# Nanobody substitutions against an HTH LytTR-type domain

The nanobody covers a surface built mostly from β-strands, where aromatic and aliphatic side chains lie among glutamates, arginines and a lysine. This surface belongs to an HTH LytTR-type domain-containing protein from Bacillales. All structures and effects on binding described here are computed, so they are plausible estimates rather than measurements.

Target: MIEQIKQNYISLIGLKEETTYSLIADDLYYIESVDSKTFIYDENHVYESNKKLYELEKLLESTHFIRISKNLIVNTMYVDHVRALFNGRFEATLTNGEKVIVNRHYAKSFKEKFLK

Starting nanobody: QVQLVESGGGLVQAGGSLRLSCAASGNNFSRYTWGWYRQTPGSQRELVATISIDRAIGAGNTNYVDSVKGRFTISGDNAKNTVYLQMSSLKPEDTAVYYCNLIGYILGDGGKYDYWGQGTQVTVSS

Predicted structure:
Amino acid sequence: MIEQIKQNYISLIGLKEETTYSLIADDLYYIESVDSKTFIYDENHVYESNKKLYELEKLLESTHFIRISKNLIVNTMYVDHVRALFNGRFEATLTNGEKVIVNRHYAKSFKEKFLK
Amino acid sequence: QVQLVESGGGLVQAGGSLRLSCAASGNNFSRYTWGWYRQTPGSQRELVATISIDRAIGAGNTNYVDSVKGRFTISGDNAKNTVYLQMSSLKPEDTAVYYCNLIGYILGDGGKYDYWGQGTQVTVSS
Repeated sequence: MIEQIKQNYISLIGLKEETTYSLIADDLYYIESVDSKTFIYDENHVYESNKKLYELEKLLESTHFIRISKNLIVNTMYVDHVRALFNGRFEATLTNGEKVIVNRHYAKSFKEKFLK
Repeated sequence: QVQLVESGGGLVQAGGSLRLSCAASGNNFSRYTWGWYRQTPGSQRELVATISIDRAIGAGNTNYVDSVKGRFTISGDNAKNTVYLQMSSLKPEDTAVYYCNLIGYILGDGGKYDYWGQGTQVTVSS
């Protein structure tokens, strides 16, 4: 029996300079809510989403993305390392060198997904 | 880590102009603030100008100390990871060591990291 491997992409819609992009989730670093707007970050670019953070969290629940604060979802594929902070928080350093804080309320679920 | 290198200082006559530059290497922040500060011997370091950069929500705000408003302009070149201070109508009281500063913000209600250059001397003669 020959087993065929299908690749299934989760794609998000991103807006940048009035252009609509289809964004492959595995290429994305994190998603942030700022002033009631939602922004999607890949390595070099920022896009706006028409979805709310909780909607994107649901769409991404089967992926390496995890909510790490009320305003931030991170792709754990791009977490390089973490450092424990005071009060049960973590500082995660992404592969591009950017740093994000994992809030105490999200720390357990983050560790479970990051550590598998 | 982030390293900052200033250039453009020197000796200039009153009424003259100089442009300071500060280039960052290793800046990975999506949200950060450039600053220029200056210091004379025996005094506290004084804020001169700031410009904020936010890649998500757009144009940065600028702020100036009153004594340089209308004479100095801070600006950035994001592609070169560089901040400038254009100084015009220079006065002897502008004589100081000028320091470049970068404040990088950690996302998710985190802290921040401060980075400083080693300074560049500006001397304004009358």

Numbering is sequential along each chain, not by an antibody scheme. The binder's CDR1 loop meets target Y30, E32 and N96–E98, CDR2 rests on F39, and CDR3 follows the K99–I101 strand. Substitutions are always in the binder, and each mutant is compared with the parent sequence, the best design up to that point.

## R55L and I106E

R55 in CDR2 grazes target N44 and V46, while I106 in CDR3 lies against K99, V100 and I101. The mutant is predicted to bind far worse. It cannot be placed reliably, but glutamate may be costly to bury against this strand.

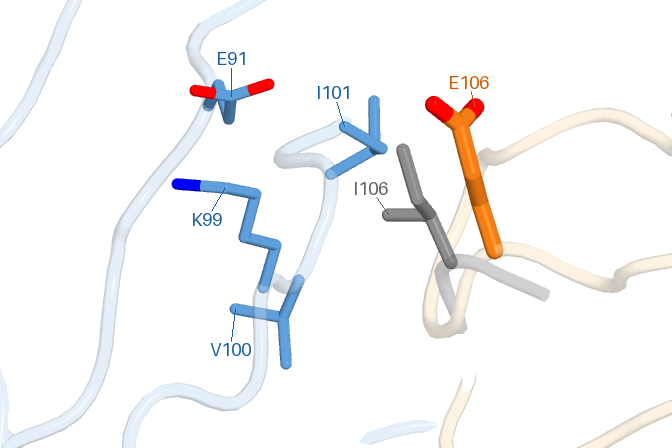
I106E beside target K99, V100 and I101, with the old side chain gray, the new one orange and target residues blue. Each close-up shows one of several predicted models, with close polar atoms joined by dashes; a bond that most other predictions lack is treated as absent in the text.

## R31W and G108W

R31 in CDR1 forms a salt bridge with target E32, and G108 in CDR3 brushes S69, L72 and I101. The modelled interaction gets much weaker, with no settled arrangement. Lost charge pairing or tryptophan's bulk could be responsible.

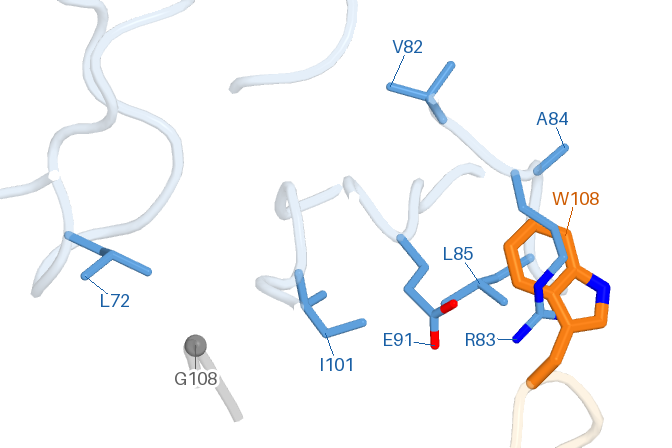
G108W, overlaid on the parent pose, near target L72 and I101.

## S30R and R55I

S30 in CDR1 hydrogen-bonds to target Y30 and E98, whereas R55 only skims N44 and V46. The pair scores far below the parent sequence. Its placement is uncertain, but arginine is probably too long to reproduce serine's bonds.

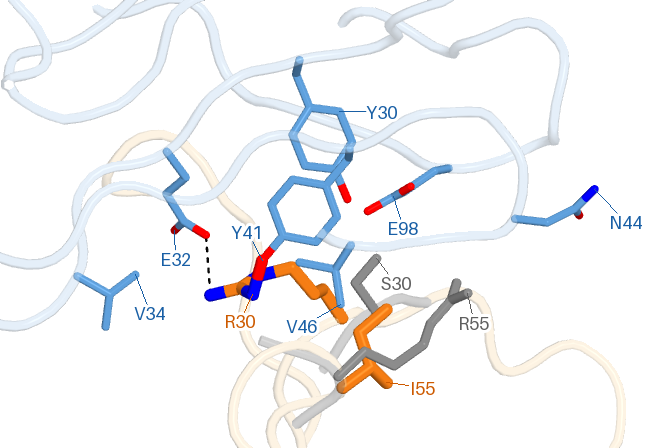
S30R and R55I with target Y30, N44, V46 and E98.

## R31N and G110W

R31 pairs with target E32, and G110 in CDR3 lightly contacts I101. These substitutions are predicted to be strongly deleterious. No dependable complex emerges, perhaps because asparagine lacks the charge or tryptophan strains the loop.

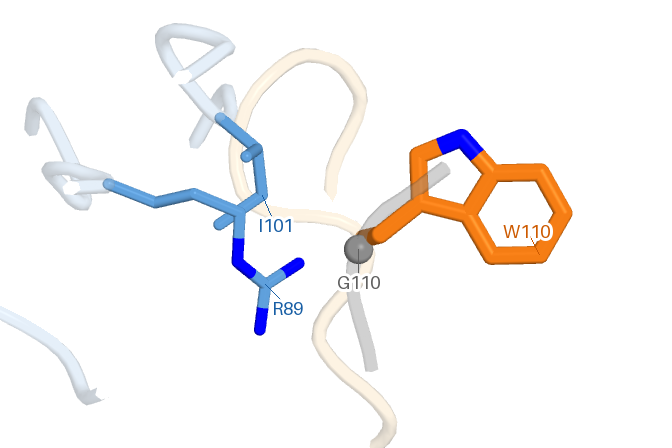
G110W, superimposed on the parent pose, near target R89 and I101.

## R55K and G110T

Both original residues are peripheral, R55 by target N44 and V46, and G110 by I101. Predicted binding is far worse, and the orientation is unresolved. Such light contacts do not explain the loss, though glycine's flexibility may matter.

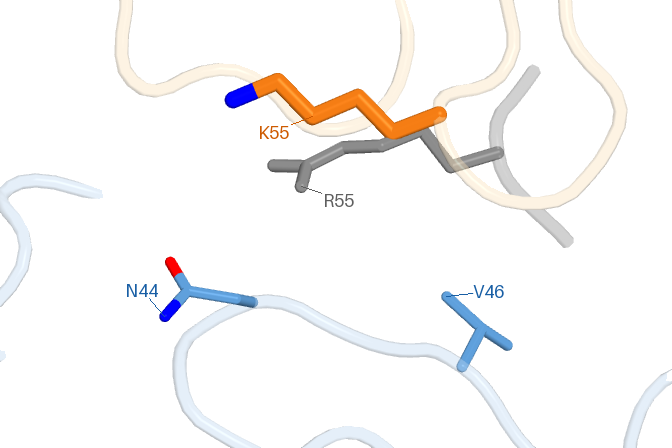
R55K, laid onto the parent pose, beside target N44 and V46.

## S30E and I106M

S30 bonds to target Y30 and E98, and I106 covers K99–I101. The mutant scores far below the parent sequence and finds no clear binding mode. Repulsion between the new glutamate and target E98 is plausible, although methionine may also contribute.

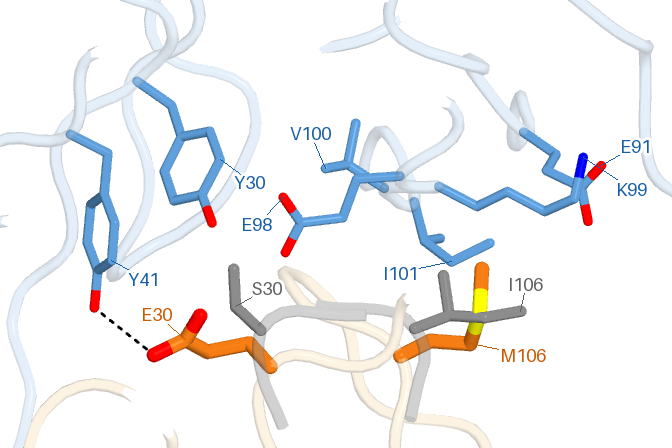
S30E and I106M with target Y30 and E98–I101.

## N28H and I106T

N28 in CDR1 rests against target N96 and G97, and I106 against K99–I101. This mutant is predicted to bind better and becomes the parent sequence. H28 contacts target N96 and hydrogen-bonds to its backbone. T106 keeps target K99 and I101 but gives up V100, while binder L107 gains contact with E98. The new bond may help, and threonine preserves isoleucine's β-branching, but neither substitution can be credited alone.

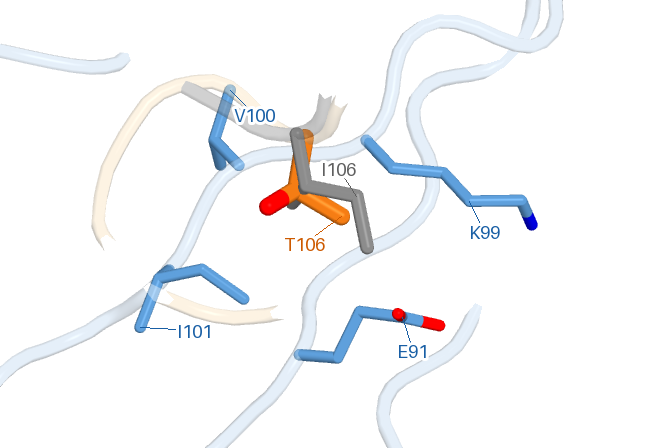
I106T beside target E91, K99, V100 and I101.

## R55E and L107A

R55 just reaches target V46. L107 in CDR3 nestles among target Y30, L72, E98 and V100, and its backbone hydrogen-bonds to those of K99 and I101. The modelled interaction weakens sharply, leaving no trustworthy pose. Alanine probably underfills leucine's site, and the charge reversal may add to the cost.

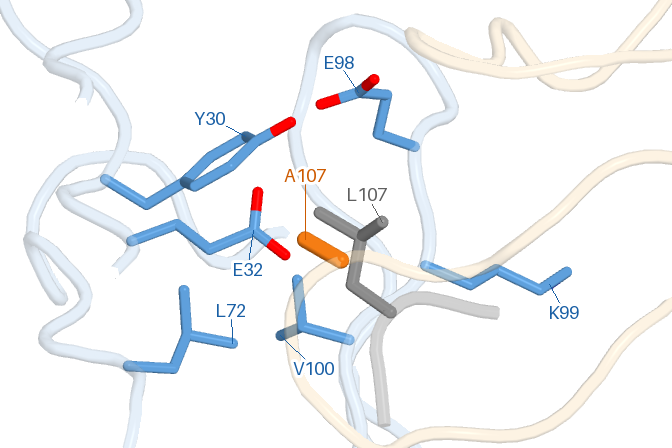
L107A among target Y30, L72, E98 and V100.

## D109R and Y113F

In CDR3, D109 makes a backbone hydrogen bond to target R89, while Y113 hydrogen-bonds to R83 and E91 and leans on K99. The combination is predicted to be highly deleterious. Its geometry is unclear, but phenylalanine lacks the bonding hydroxyl, and arginine could repel target R89.

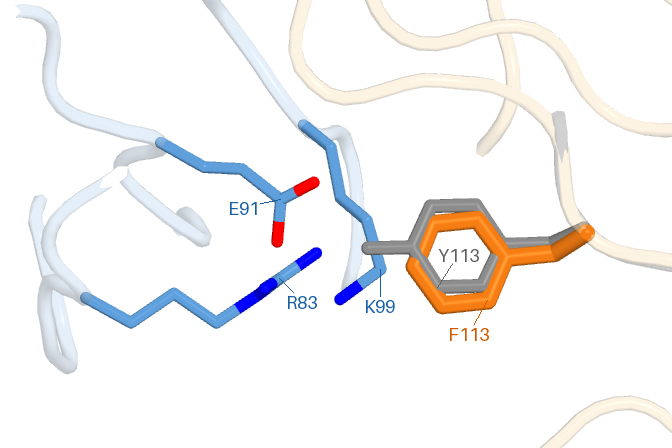
Y113F, overlaid on the parent pose, with target R83, E91 and K99.

## H28L and G110P

H28 bonds to the backbone of target N96, and G110 grazes R89 and I101. The mutant scores far below the parent sequence. L28 touches target G97 without a hydrogen bond, and P110 stays marginally in contact with R89. Binder D109 trades its backbone bond to target R89 for a salt bridge and gains contact with I101. Lost hydrogen bonds or proline's rigidity may outweigh these gains.

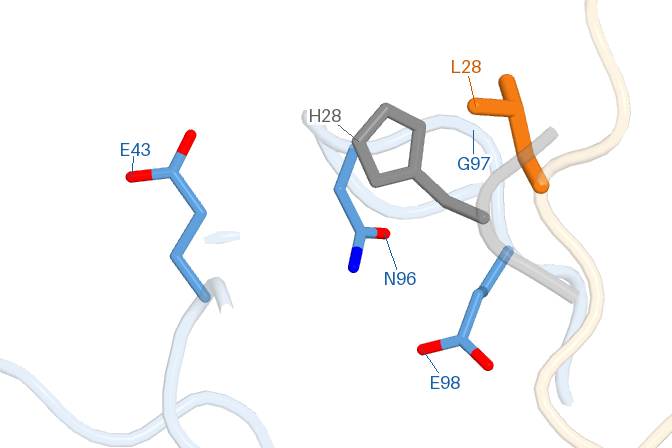
H28L near target N96, G97 and E98.

## L107Q and G110I

L107 sits among target Y30, L72, E98 and V100, while G110 skims R89 and I101. Binding is predicted to be much worse. Q107 retains the backbone pairing and contact with target Y30, and hydrogen-bonds to E98, but leaves L72 and V100. I110 makes no lasting contact. Binder S30 and D109 lose their backbone bonds and R31 its salt bridge, suggesting that a disturbance in CDR3 spreads across the interface.

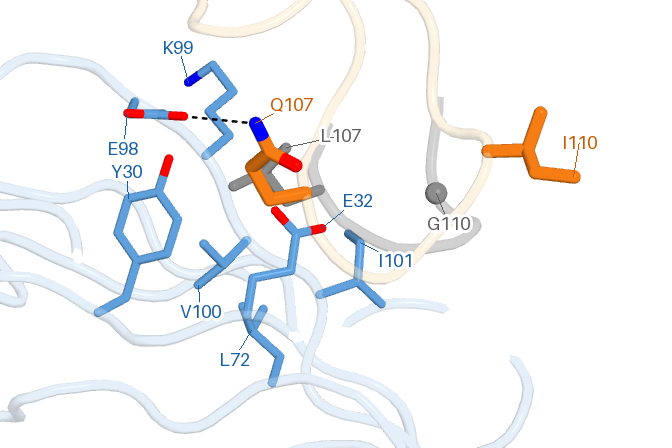
L107Q and G110I with target Y30, L72 and E98–I101.

## L107A and G108V

L107 fills the site around target L72 and V100, and G108 brushes I101. The modelled interaction becomes far weaker, with no well-defined pose. Extra bulk next door presumably cannot replace the leucine, and valine may itself distort the loop.

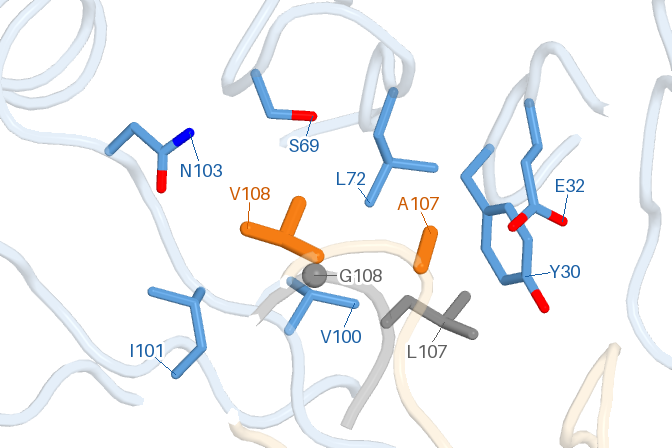
L107A and G108V near target Y30, L72, V100 and I101.

## R31T and L107I

R31 supplies the salt bridge to target E32, and L107 contacts Y30, L72, E98 and V100. This pair is predicted to bind far worse and cannot be positioned with confidence. The missing charge may be the cause, or isoleucine's branching may fit poorly despite its similar hydrophobicity.

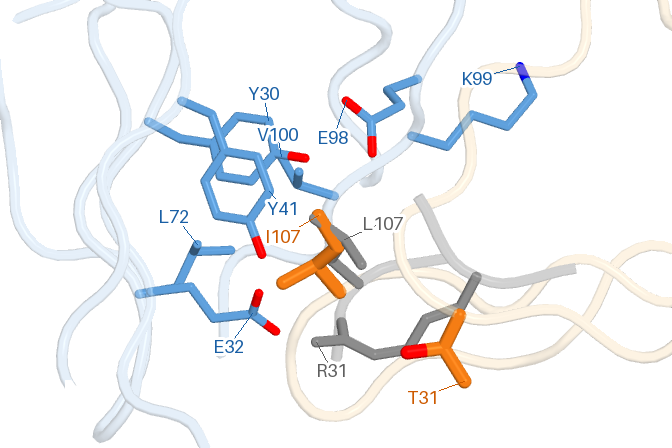
R31T and L107I with target Y30, E32, L72 and V100.

## F29W and R31K

F29 in CDR1 scarcely reaches target E98, while R31 pairs with E32. The mutant scores above the parent sequence, and both substitutions are carried forward. W29 lies against target K99, K31 keeps the salt bridge, and binder H28 shifts its hydrogen bond from the backbone of N96 to that of G97. The larger ring may add useful packing while lysine conserves the charge, though their contributions cannot be separated.

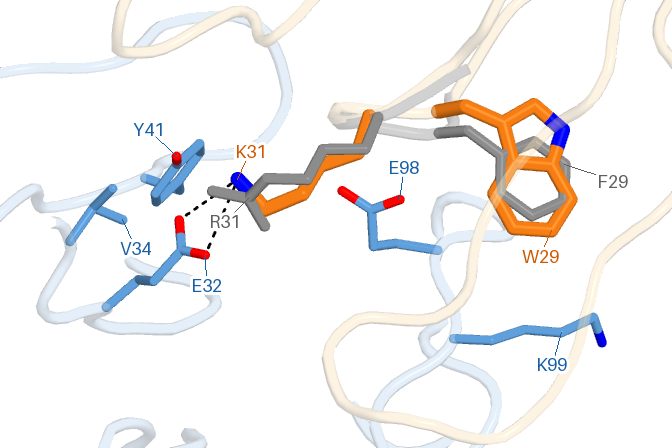
F29W and R31K with target E32, E98 and K99.

## H28T and Y113F

H28 contacts target N96 and G97, bonding to the latter's backbone, and Y113 engages R83, E91 and K99. The change is predicted to be strongly deleterious. T28 bonds to the backbone of target N96, while F113 keeps only the K99 contact. Binder W29 loses target K99, and L107 loses E98. The missing tyrosine hydroxyl is a likely cause, consistent with the earlier Y113F mutant, although neither isolates it.

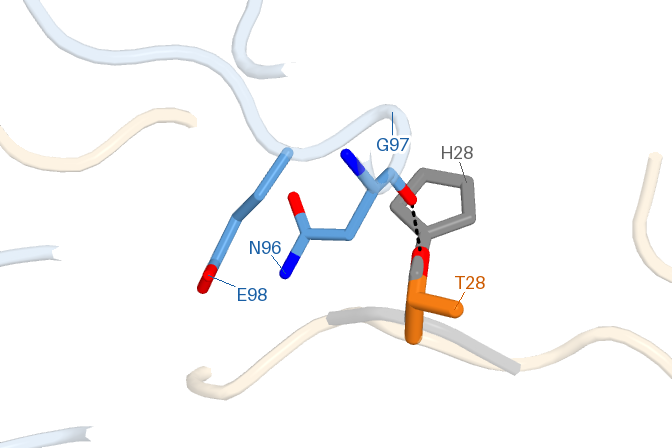
H28T beside target N96, G97 and E98.

## L107E and G108M

L107 is seated against target Y30, L72, E98 and V100, and G108 lightly touches L72 and I101. The mutant scores far below the parent sequence, without a reliable placement. Glutamate probably suits neither the hydrophobic site nor target E98, and methionine may crowd the loop.

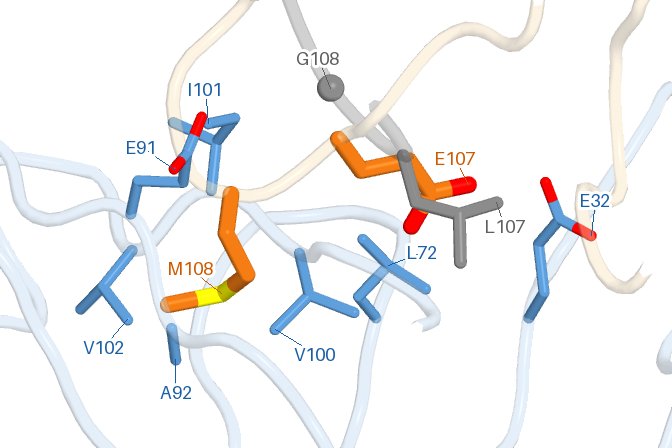
L107E and G108M, superimposed on the parent pose, near target L72, V100 and I101.

## The resulting design

The best design carries N28H, F29W, R31K and I106T. It is predicted to bind far better than the starting nanobody, and its interface is modelled with confidence.

Final nanobody: QVQLVESGGGLVQAGGSLRLSCAASGNHWSKYTWGWYRQTPGSQRELVATISIDRAIGAGNTNYVDSVKGRFTISGDNAKNTVYLQMSSLKPEDTAVYYCNLIGYTLGDGGKYDYWGQGTQVTVSS

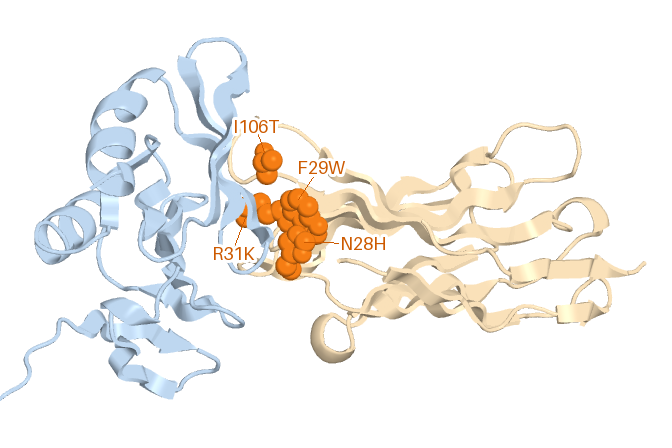
The whole complex, with the target pale blue, the binder pale orange and the side chains that differ from the start as orange spheres.

## What this target wants from a binder

The predictions favor a CDR3 that pairs its backbone with target K99 and I101 and places leucine at 107 among Y30, L72, E98 and V100. Threonine suits position 106. Position 113 appears to need tyrosine's hydroxyl for target R83 and E91, and D109 adds a backbone bond to R89.

In CDR1, they favor histidine at 28 to bond to the target backbone, tryptophan at 29 against K99, a small hydroxyl side chain at 30 for Y30 and E98, and a positive charge at 31 opposite E32. In CDR2, A56 and I57 provide hydrophobic cover for target F39, though neither is varied.

The predictions argue against replacing L107, even with isoleucine, removing the charge at 31 or the hydroxyl at 113, and putting long charged residues at 30 or glutamate at 106. Every mutant that alters R55, G108 or G110 also scores far lower, so light contact is no assurance that a position is free to change. Because all substitutions come in pairs, each of these single-position preferences remains an inference.